Recognition of an acyl-CoA thioester hydrolase by a helical minibinder

The surface covered by the binder lay across strands and neighbouring loops of an acyl-CoA thioester hydrolase from an unclassified Gillisia, and it mixed nonpolar side chains with basic ones. The binder was a helical protein of 93 residues. Structures and outcomes alike were computed, each effect coming from a comparison of predicted interfaces rather than from measurement.

Target sequence: MKSHQTYVKVRYAETDQMGVVHHGNYAQYLEMARIDWLEELGVSYGSMEKDGIMLPVYVMSFKFLQPAHFEDTLRIETKLMELPRVKIGFEYTIYNQNEQLITTASTVLVFMDSITKRPVRCPQFLLEKLKD

Starting binder: NREYDEKLLKIVRKLKEALYNGASTEVLLDLFGEFFREIFDNGGPEDNPEVIDLALEAYEIVDDADDELSDEDIKKIGKYLDKIEDILIEKLQ

In silico complex, binder last:
């Protein structure tokens, strides 16, 4: 399935005294990449929320292979795991500006009705774009 | 969080009871909704991801059924719920 690349510059607030990114900040990098991935398809979280569909994260996993540092430019490659039904899964590969592998990660999200909190199927408009 | 895990276990046991007592698919879907709401509101990184996967598998069987579950469906859902229950019981020990 098609991959998308997001570039993120590491900010001072995300690092410790040695300029190393705290592992807890990686979740927001993944979120930015996932939002970019959807926007490349013409889909926004905001429009889904207006339609009463939320997309919470159920599972998140990380392998931290090398540290990232203040002022690094991270390239995040985001790939869809498989065509979604109720779950949508993403794989992330993060490189620094020297193309060194920093982190691999994954997320699994569930499409949910925002009122009933029941799982729902991937919206047809998104599914059609994924099949193209 | 022990209180959270105990609440999940109670909901799983409600699901099993409803399933084997022949509750409607709508009742089962409502109970699954309660289960997912608890996870989304109070879940965390220490949750076993297999619990969510098993719950979603069971939910999809109920959601795909029209008005009635077949005996085969009931067996499959029951096996998933048993596994979830086992995981939660082990976590609470």
């Amino acid at each position: 399935m098609k991959s998308h690349q997001t570039y993120v510059k590491v900010r001072y607030a995300e690092t410790d005294q040695m300029g190393v990114v705290h592992h807890g900040n990686y979740a927001q990098y993944l979120e930015m990449a996932r939002i970019d991935w959807l926007e490349e398809l013409g889909v926004s979280y905001g429009s889904m929320e207006k339609d009463g569909i939320m997309l919470p994260v159920y599972v998140m996993s990380f392998k931290f292979l090398q540290p990232a540092h203040f002022e690094d430019t991270l390239r995040i490659e985001t790939k869809l795991m498989e065509l979604p039904r109720v779950k949508i899964g993403f794989e992330y590969t993060i490189y620094n500006q020297n193309e060194q592998l920093i982190t691999t990660a994954s997320t699994v999200l569930v499409f949910m009705d925002s009122i009933t909190k029941r799982p729902v199927r991937c919206p047809q408009f998104l599914l059609e774009k994924l099949k193209d | 969080n022990r209180e959270y895990d105990e609440k999940l276990l109670k909901i799983v046991r409600k699901l099993k009871e409803a399933l084997y007592n022949g509750a409607s698919t709508e009742v089962l879907l409502d109970l699954f909704g309660e289960f997912f709401r608890e996870i989304f509101d109070n879940g965390g990184p220490e949750d076993n991801p297999e619990v969510i996967d098993l719950a979603l598998e069971a939910y999809e069987i109920v959601d795909d059924a029209d008005d009635e579950l077949s005996d085969e469906d009931i067996k499959k859902i029951g096996k998933y719920l048993d596994k979830i229950e086992d995981i939660l019981i082990e976590k609470l020990q």

The binder's second and third helices met the target's Pro56, Tyr58, Val110 and Pro119 with nonpolar groups, and its Arg85, Lys87, Arg118 and Arg121 with carboxylates. Each design was made from, and compared with, the best so far, called the reference.

The substitution R37M left the binder about as likely to bind, by the model. Its Arg37 had hydrogen-bonded to the backbone of the target's Thr116 and rested against Lys117; methionine kept only the latter contact. Meanwhile the binder's Asp41 paired with the target's Lys117 and its Asp53 hydrogen-bonded to Tyr58, which may have offset the loss. Arginine was retained.

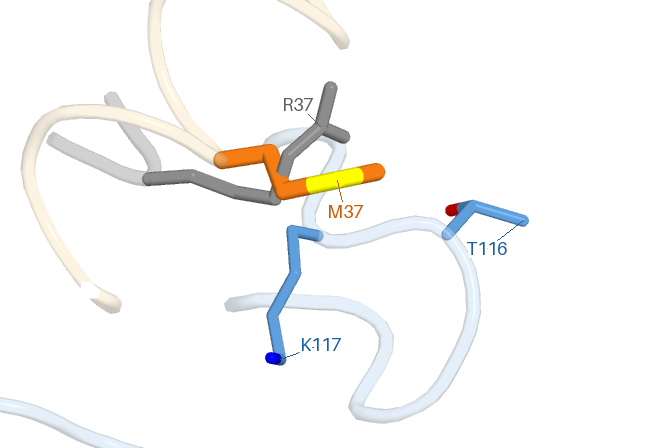
R37M beside the target's Thr116 and Lys117, with the old side chain gray, the new one orange and target residues blue. Only one of the repeated predictions is pictured each time, with dashes for its possible hydrogen bonds; the discussion ignores those that don't recur across predictions.

With Y59F, the model judged binding more likely. Removing the hydroxyl cost a hydrogen bond to the backbone of the target's Pro119, but the ring still lay against that proline, suggesting that nonpolar contact mattered more here. The binder's Asp41 and Asp53 gained the same polar contacts as in the previous design, and Asp53 also settled against the target's Tyr58. This design became the reference.

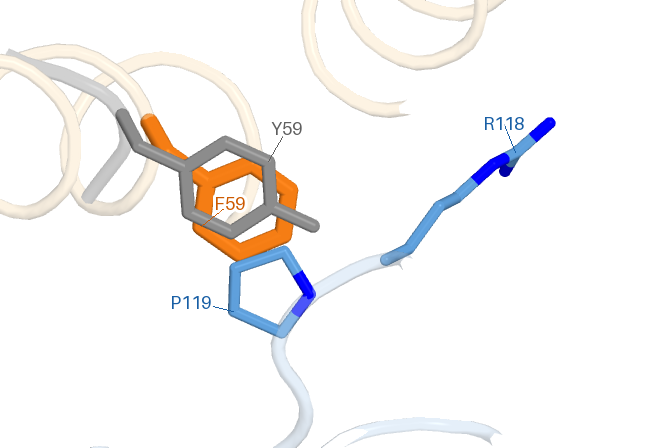
Y59F with the target's Arg118 and Pro119.

F36R and F40L together made predicted binding far less likely, and the model could not place the binder reliably. Its Phe36 had covered the target's Met112 and Pro119, and its Phe40 had covered Pro56 and Met112. A charge on this nonpolar patch and a smaller side chain beside it were both plausible causes.

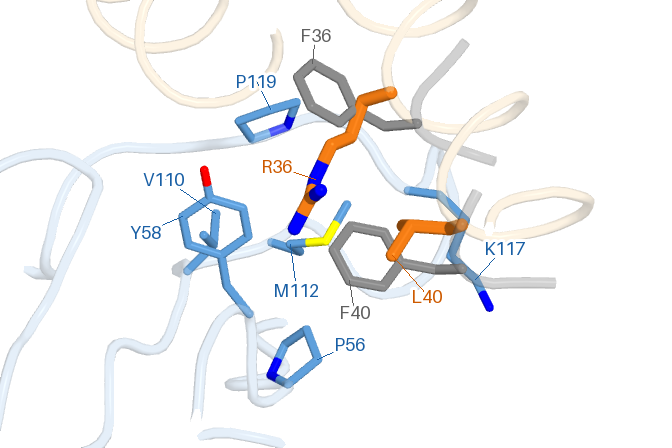
F36R and F40L with the target's Pro56, Tyr58, Val110, Met112, Lys117 and Pro119.

A design combining L29F, F59Q and D64E was also far less likely to bind, by the model, and had no dependable docked arrangement. The binder's Leu29 had only grazed the target's Arg118, whereas Phe59 had lain on Pro119 and Asp64 had paired with Arg85 and Arg121. Glutamate preserved the charge, so replacing the ring with a polar amide seemed the likelier, though untested, cause.

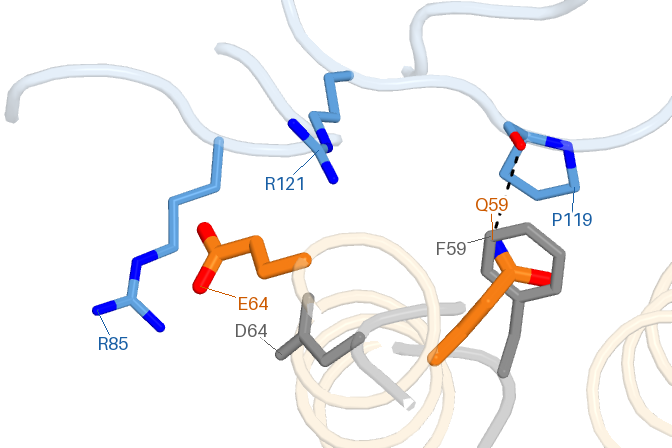
D64E and F59Q with the target's Arg85, Pro119 and Arg121.

Pairing E46L with E60K greatly lowered the modelled likelihood of binding, leaving the binder's position uncertain. Its Glu46 had merely brushed the target's Tyr58, but Glu60 had formed a salt bridge with Arg85 and leaned on Val86. A lysine there would face a like charge, which could account for the result.

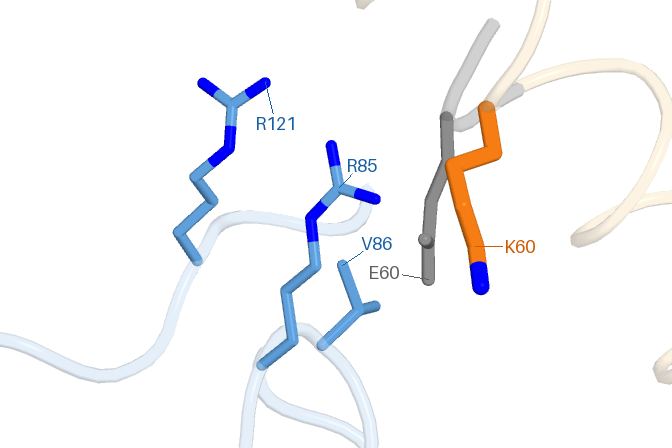
E60K with the target's Arg85, Val86 and Arg121.

G33A, P49S and I52V gave a design more likely to bind, by the model. The binder's Gly33 had scarcely reached the target, while alanine, which also favors helices, set its methyl against Arg118. Ser49 lay closer against the target's Tyr58 than proline had, and Val52 kept isoleucine's contact with that ring. The binder's Glu46 and Asp41 gained contact with the target's Tyr58 and Lys117 respectively, although its Asp30 lost a salt bridge to Arg118. The credit could not be divided, and all three substitutions entered the reference.

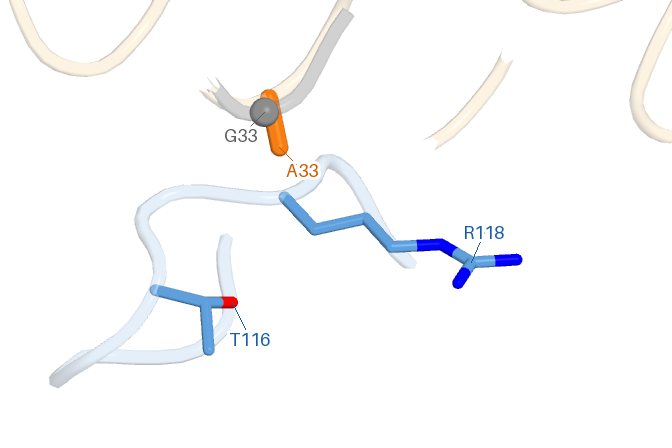
G33A with the target's Thr116 and Arg118.

After R37K, E46L and D63L, the model rated binding far less likely and found no trustworthy complex. The substitutions removed the arginine that bonded to the target's Thr116, the glutamate beside Tyr58 and the aspartate paired with Arg121. With contacts altered across the site, no single cause could be named.

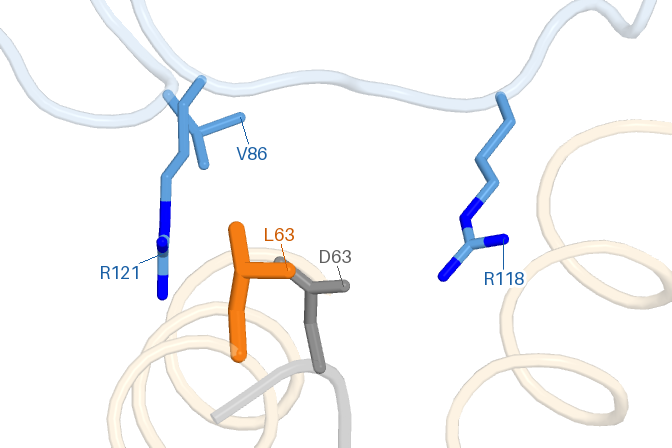
D63L with the target's Val86, Arg118 and Arg121.

R37K and D63L alone left the binder less likely to bind, by the model, though the fall was milder. Its Lys37 lost the hydrogen bond to the target's Thr116 and brought a positive charge close to Lys117. Leu63 touched the target's Arg121 and made a backbone hydrogen bond to it, but could not replace the salt bridge. Both changes plausibly weakened electrostatic complementarity, despite a new pairing of the binder's Glu26 with the target's Arg118.

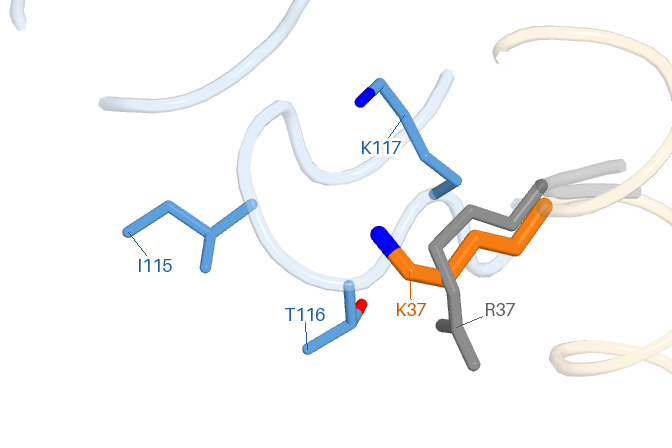
R37K with the target's Ile115, Thr116 and Lys117.

The combination of P45V, L56F and F59A made binding much less likely in the model, with no reliable placement. The binder's Pro45 had touched the target's Tyr58, and Leu56 had nestled among Tyr58, Lys87, Val110 and Pro119. Phenylalanine may have crowded that space, while alanine at binder position 59 removed the ring covering the target's Arg118 and Pro119.

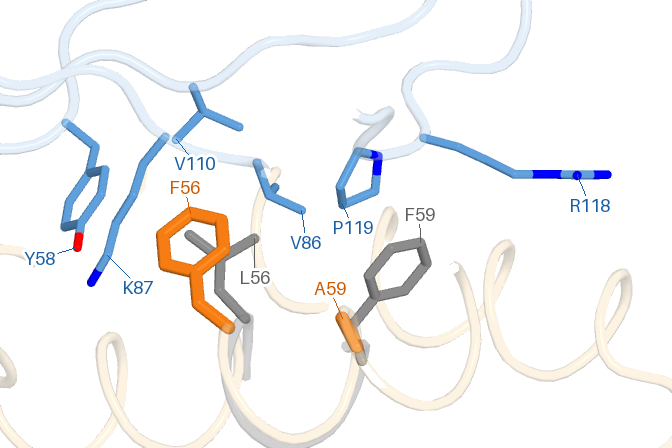
L56F and F59A with the target's Tyr58, Val86, Lys87, Val110, Arg118 and Pro119.

A design bearing A33V, V52F and L56P was likewise far less likely to bind, by the model, which could not settle on a complex. Larger side chains replaced those fitted against the target's Arg118 and Tyr58. Proline, lacking an amide hydrogen, probably also disturbed the binder's third helix just where Leu56 had met the centre of the site.

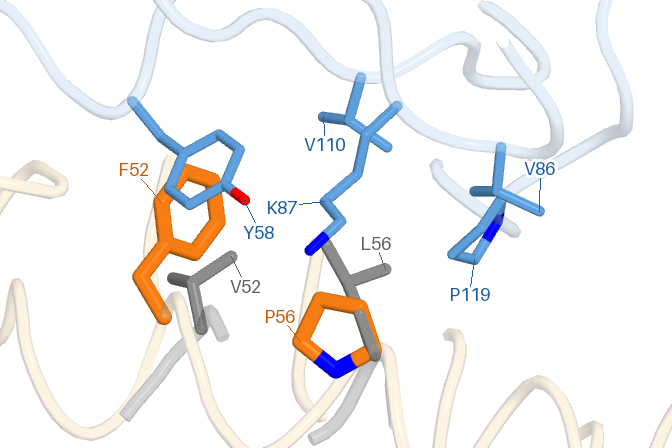
L56P and V52F laid onto the earlier design's pose, with the target's Tyr58, Val86, Lys87, Val110 and Pro119.

With F36Y, V52I and F59T, the predicted chance of binding fell steeply. The binder's Tyr36 still covered the target's Met112 and Pro119, and Ile52 still met Tyr58, but Thr59 made no lasting contact. The binder's Pro45 and Glu46 also left the target's Tyr58. Its Glu26 and Asp30 gained salt bridges to Arg118, which apparently could not make up for the lost nonpolar contact.

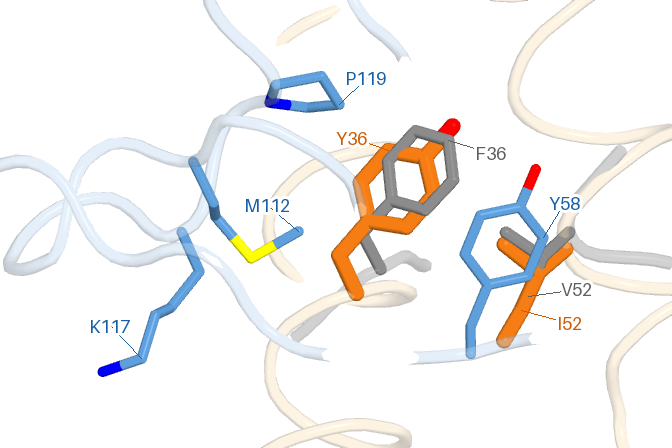
F36Y and V52I with the target's Tyr58, Met112, Lys117 and Pro119.

R37K, D53S and D63L produced a design far less likely to bind, by the model. The binder's Lys37 held no stable contact, and Leu63 lay against the target's Val86 and Arg121 without a salt bridge. Ser53 gave up aspartate's hydrogen bond to the target's Tyr58 and only skimmed Val59, while the binder's Phe36 shifted from Met112 toward Tyr58. The fall exceeded that for R37K and D63L alone, suggesting that Asp53 helped position the binder.

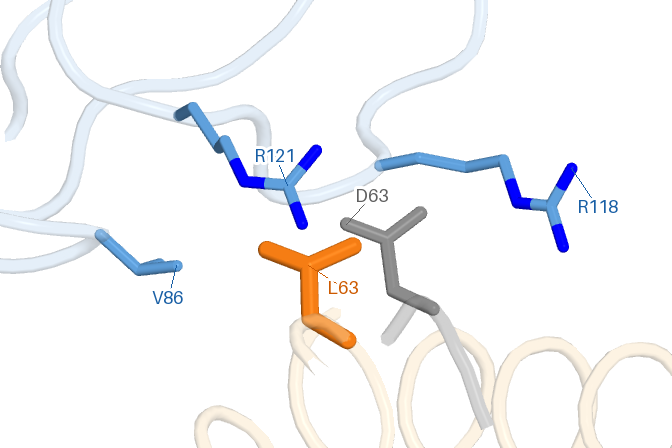
D63L with the target's Val86, Arg118 and Arg121.

T25S with E46L made the binder more likely to bind, by the model. Neither threonine nor serine at position 25 held a contact with the target. Glu46 had touched only the target's Tyr58, whereas leucine spread over Val57, Tyr58 and Val59, and the binder's Ser49 also reached Val59. This nonpolar fit was the likelier source of the gain, although E46L was never tested alone and had deepened the loss when added to R37K and D63L. Both substitutions were carried into the reference.

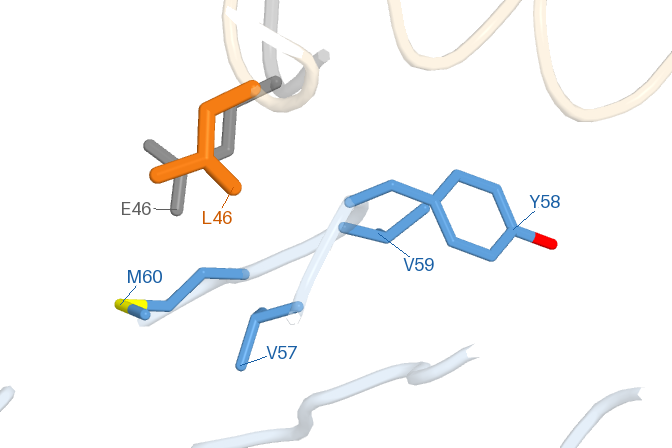
E46L with the target's Val57, Tyr58, Val59 and Met60.

On this background, R37K, D63L and D86A made modelled binding far less likely. The binder's Lys37 again lost the Thr116 hydrogen bond and approached the like charge of the target's Lys117, while Leu63 touched Arg121 without an ionic partnership. Binder position 86, on the fourth helix, made no lasting contact before or after, so the contacts did not reveal its part.

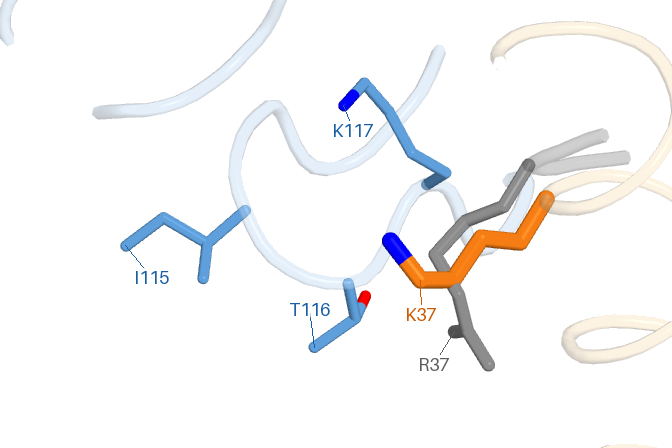
R37K with the target's Ile115, Thr116 and Lys117.

The set V27T, R37K and D63L was also much less likely to bind, by the model. Binder position 27 stayed off the target, Lys37 only brushed the target's Thr116, and Leu63 again lacked the salt bridge to Arg121. The binder's Glu60 lost its pairing with the target's Arg85 as well, and Ser49 and Asp53 loosened from Val59 and Tyr58, suggesting a disturbance along the third helix.

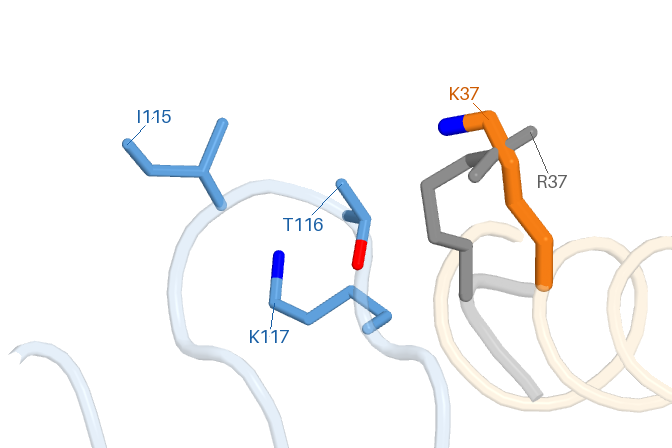
R37K with the target's Ile115, Thr116 and Lys117.

D47E left the design less likely to bind, by the model. Neither side chain maintained contact with the target, although the binder's nearby Ser49 lost touch with the target's Val59. An indirect effect on the third helix was possible, but the contacts explained little. Aspartate was kept.

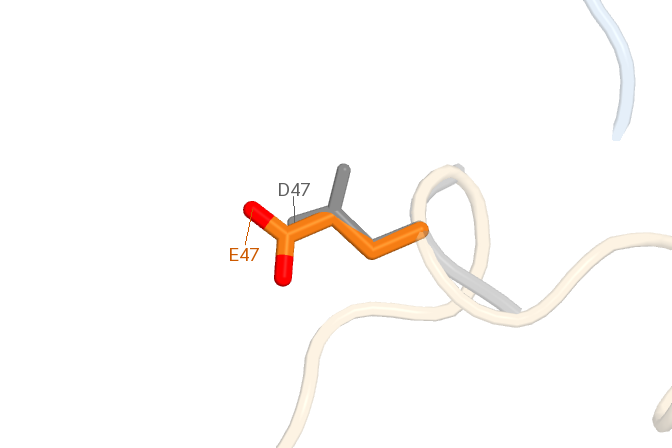
D47E, with no target residue close enough to be drawn.

K76R made no appreciable difference to the predicted likelihood of binding. It preserved the charge at a position on the binder's fourth helix where neither residue engaged the target, and the reference stood.

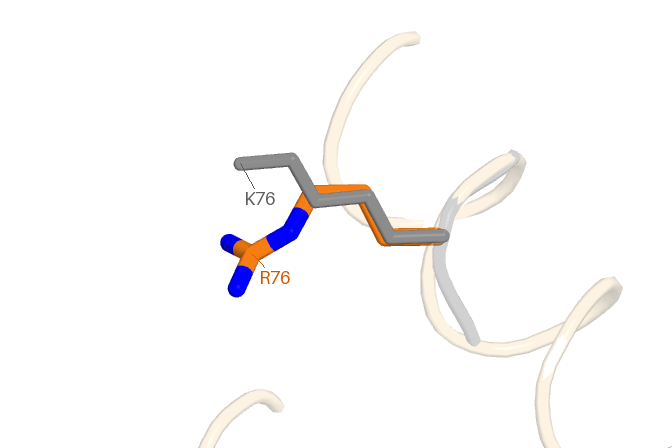
K76R, with no target residue near enough to be shown.

The best design overall carried T25S, G33A, E46L, P49S, I52V and Y59F. By the model it was far more likely to bind than the starting design, and its interface was predicted with confidence.

Final binder: NREYDEKLLKIVRKLKEALYNGASSEVLLDLFAEFFREIFDNGGPLDNSEVVDLALEAFEIVDDADDELSDEDIKKIGKYLDKIEDILIEKLQ

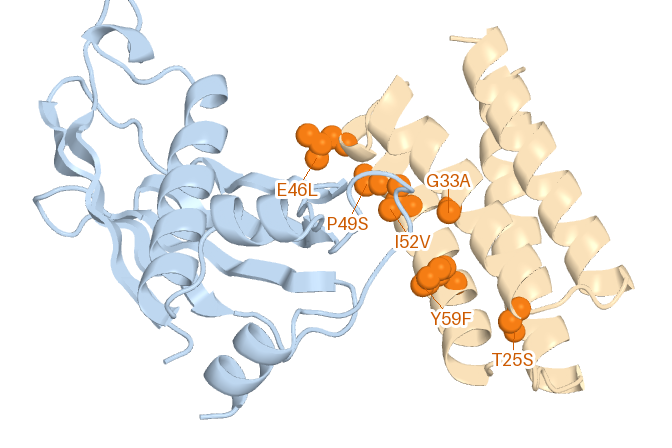
The whole final complex, with the target pale blue, the binder pale orange and side chains that differ from the start as orange spheres.

The predictions favored a nonpolar centre on the binder: Phe36 and Phe40 over the target's Met112 and its neighbours, Leu56 between Tyr58 and Pro119, and Phe59 on Pro119, where phenylalanine outperformed tyrosine. The target's Tyr58 was surrounded by the binder's Pro45, Leu46, Ser49 and Val52 and hydrogen-bonded by Asp53, while the small Ala33 suited the approach to the target's Arg118. Around this centre the favored design answered the target's basic residues with acids: Glu26 for Arg118, Asp41 for Lys117, Asp53 and Glu57 for Lys87, and Glu60, Asp63 and Asp64 for Arg85 and Arg121.

The predictions disfavored designs with a small or polar residue at binder position 59, a positive charge at 36 or 60, phenylalanine or proline at 56, or Lys37 together with Leu63. These substitutions were all tested in combination, so the warnings applied more firmly to the combinations than to any one residue.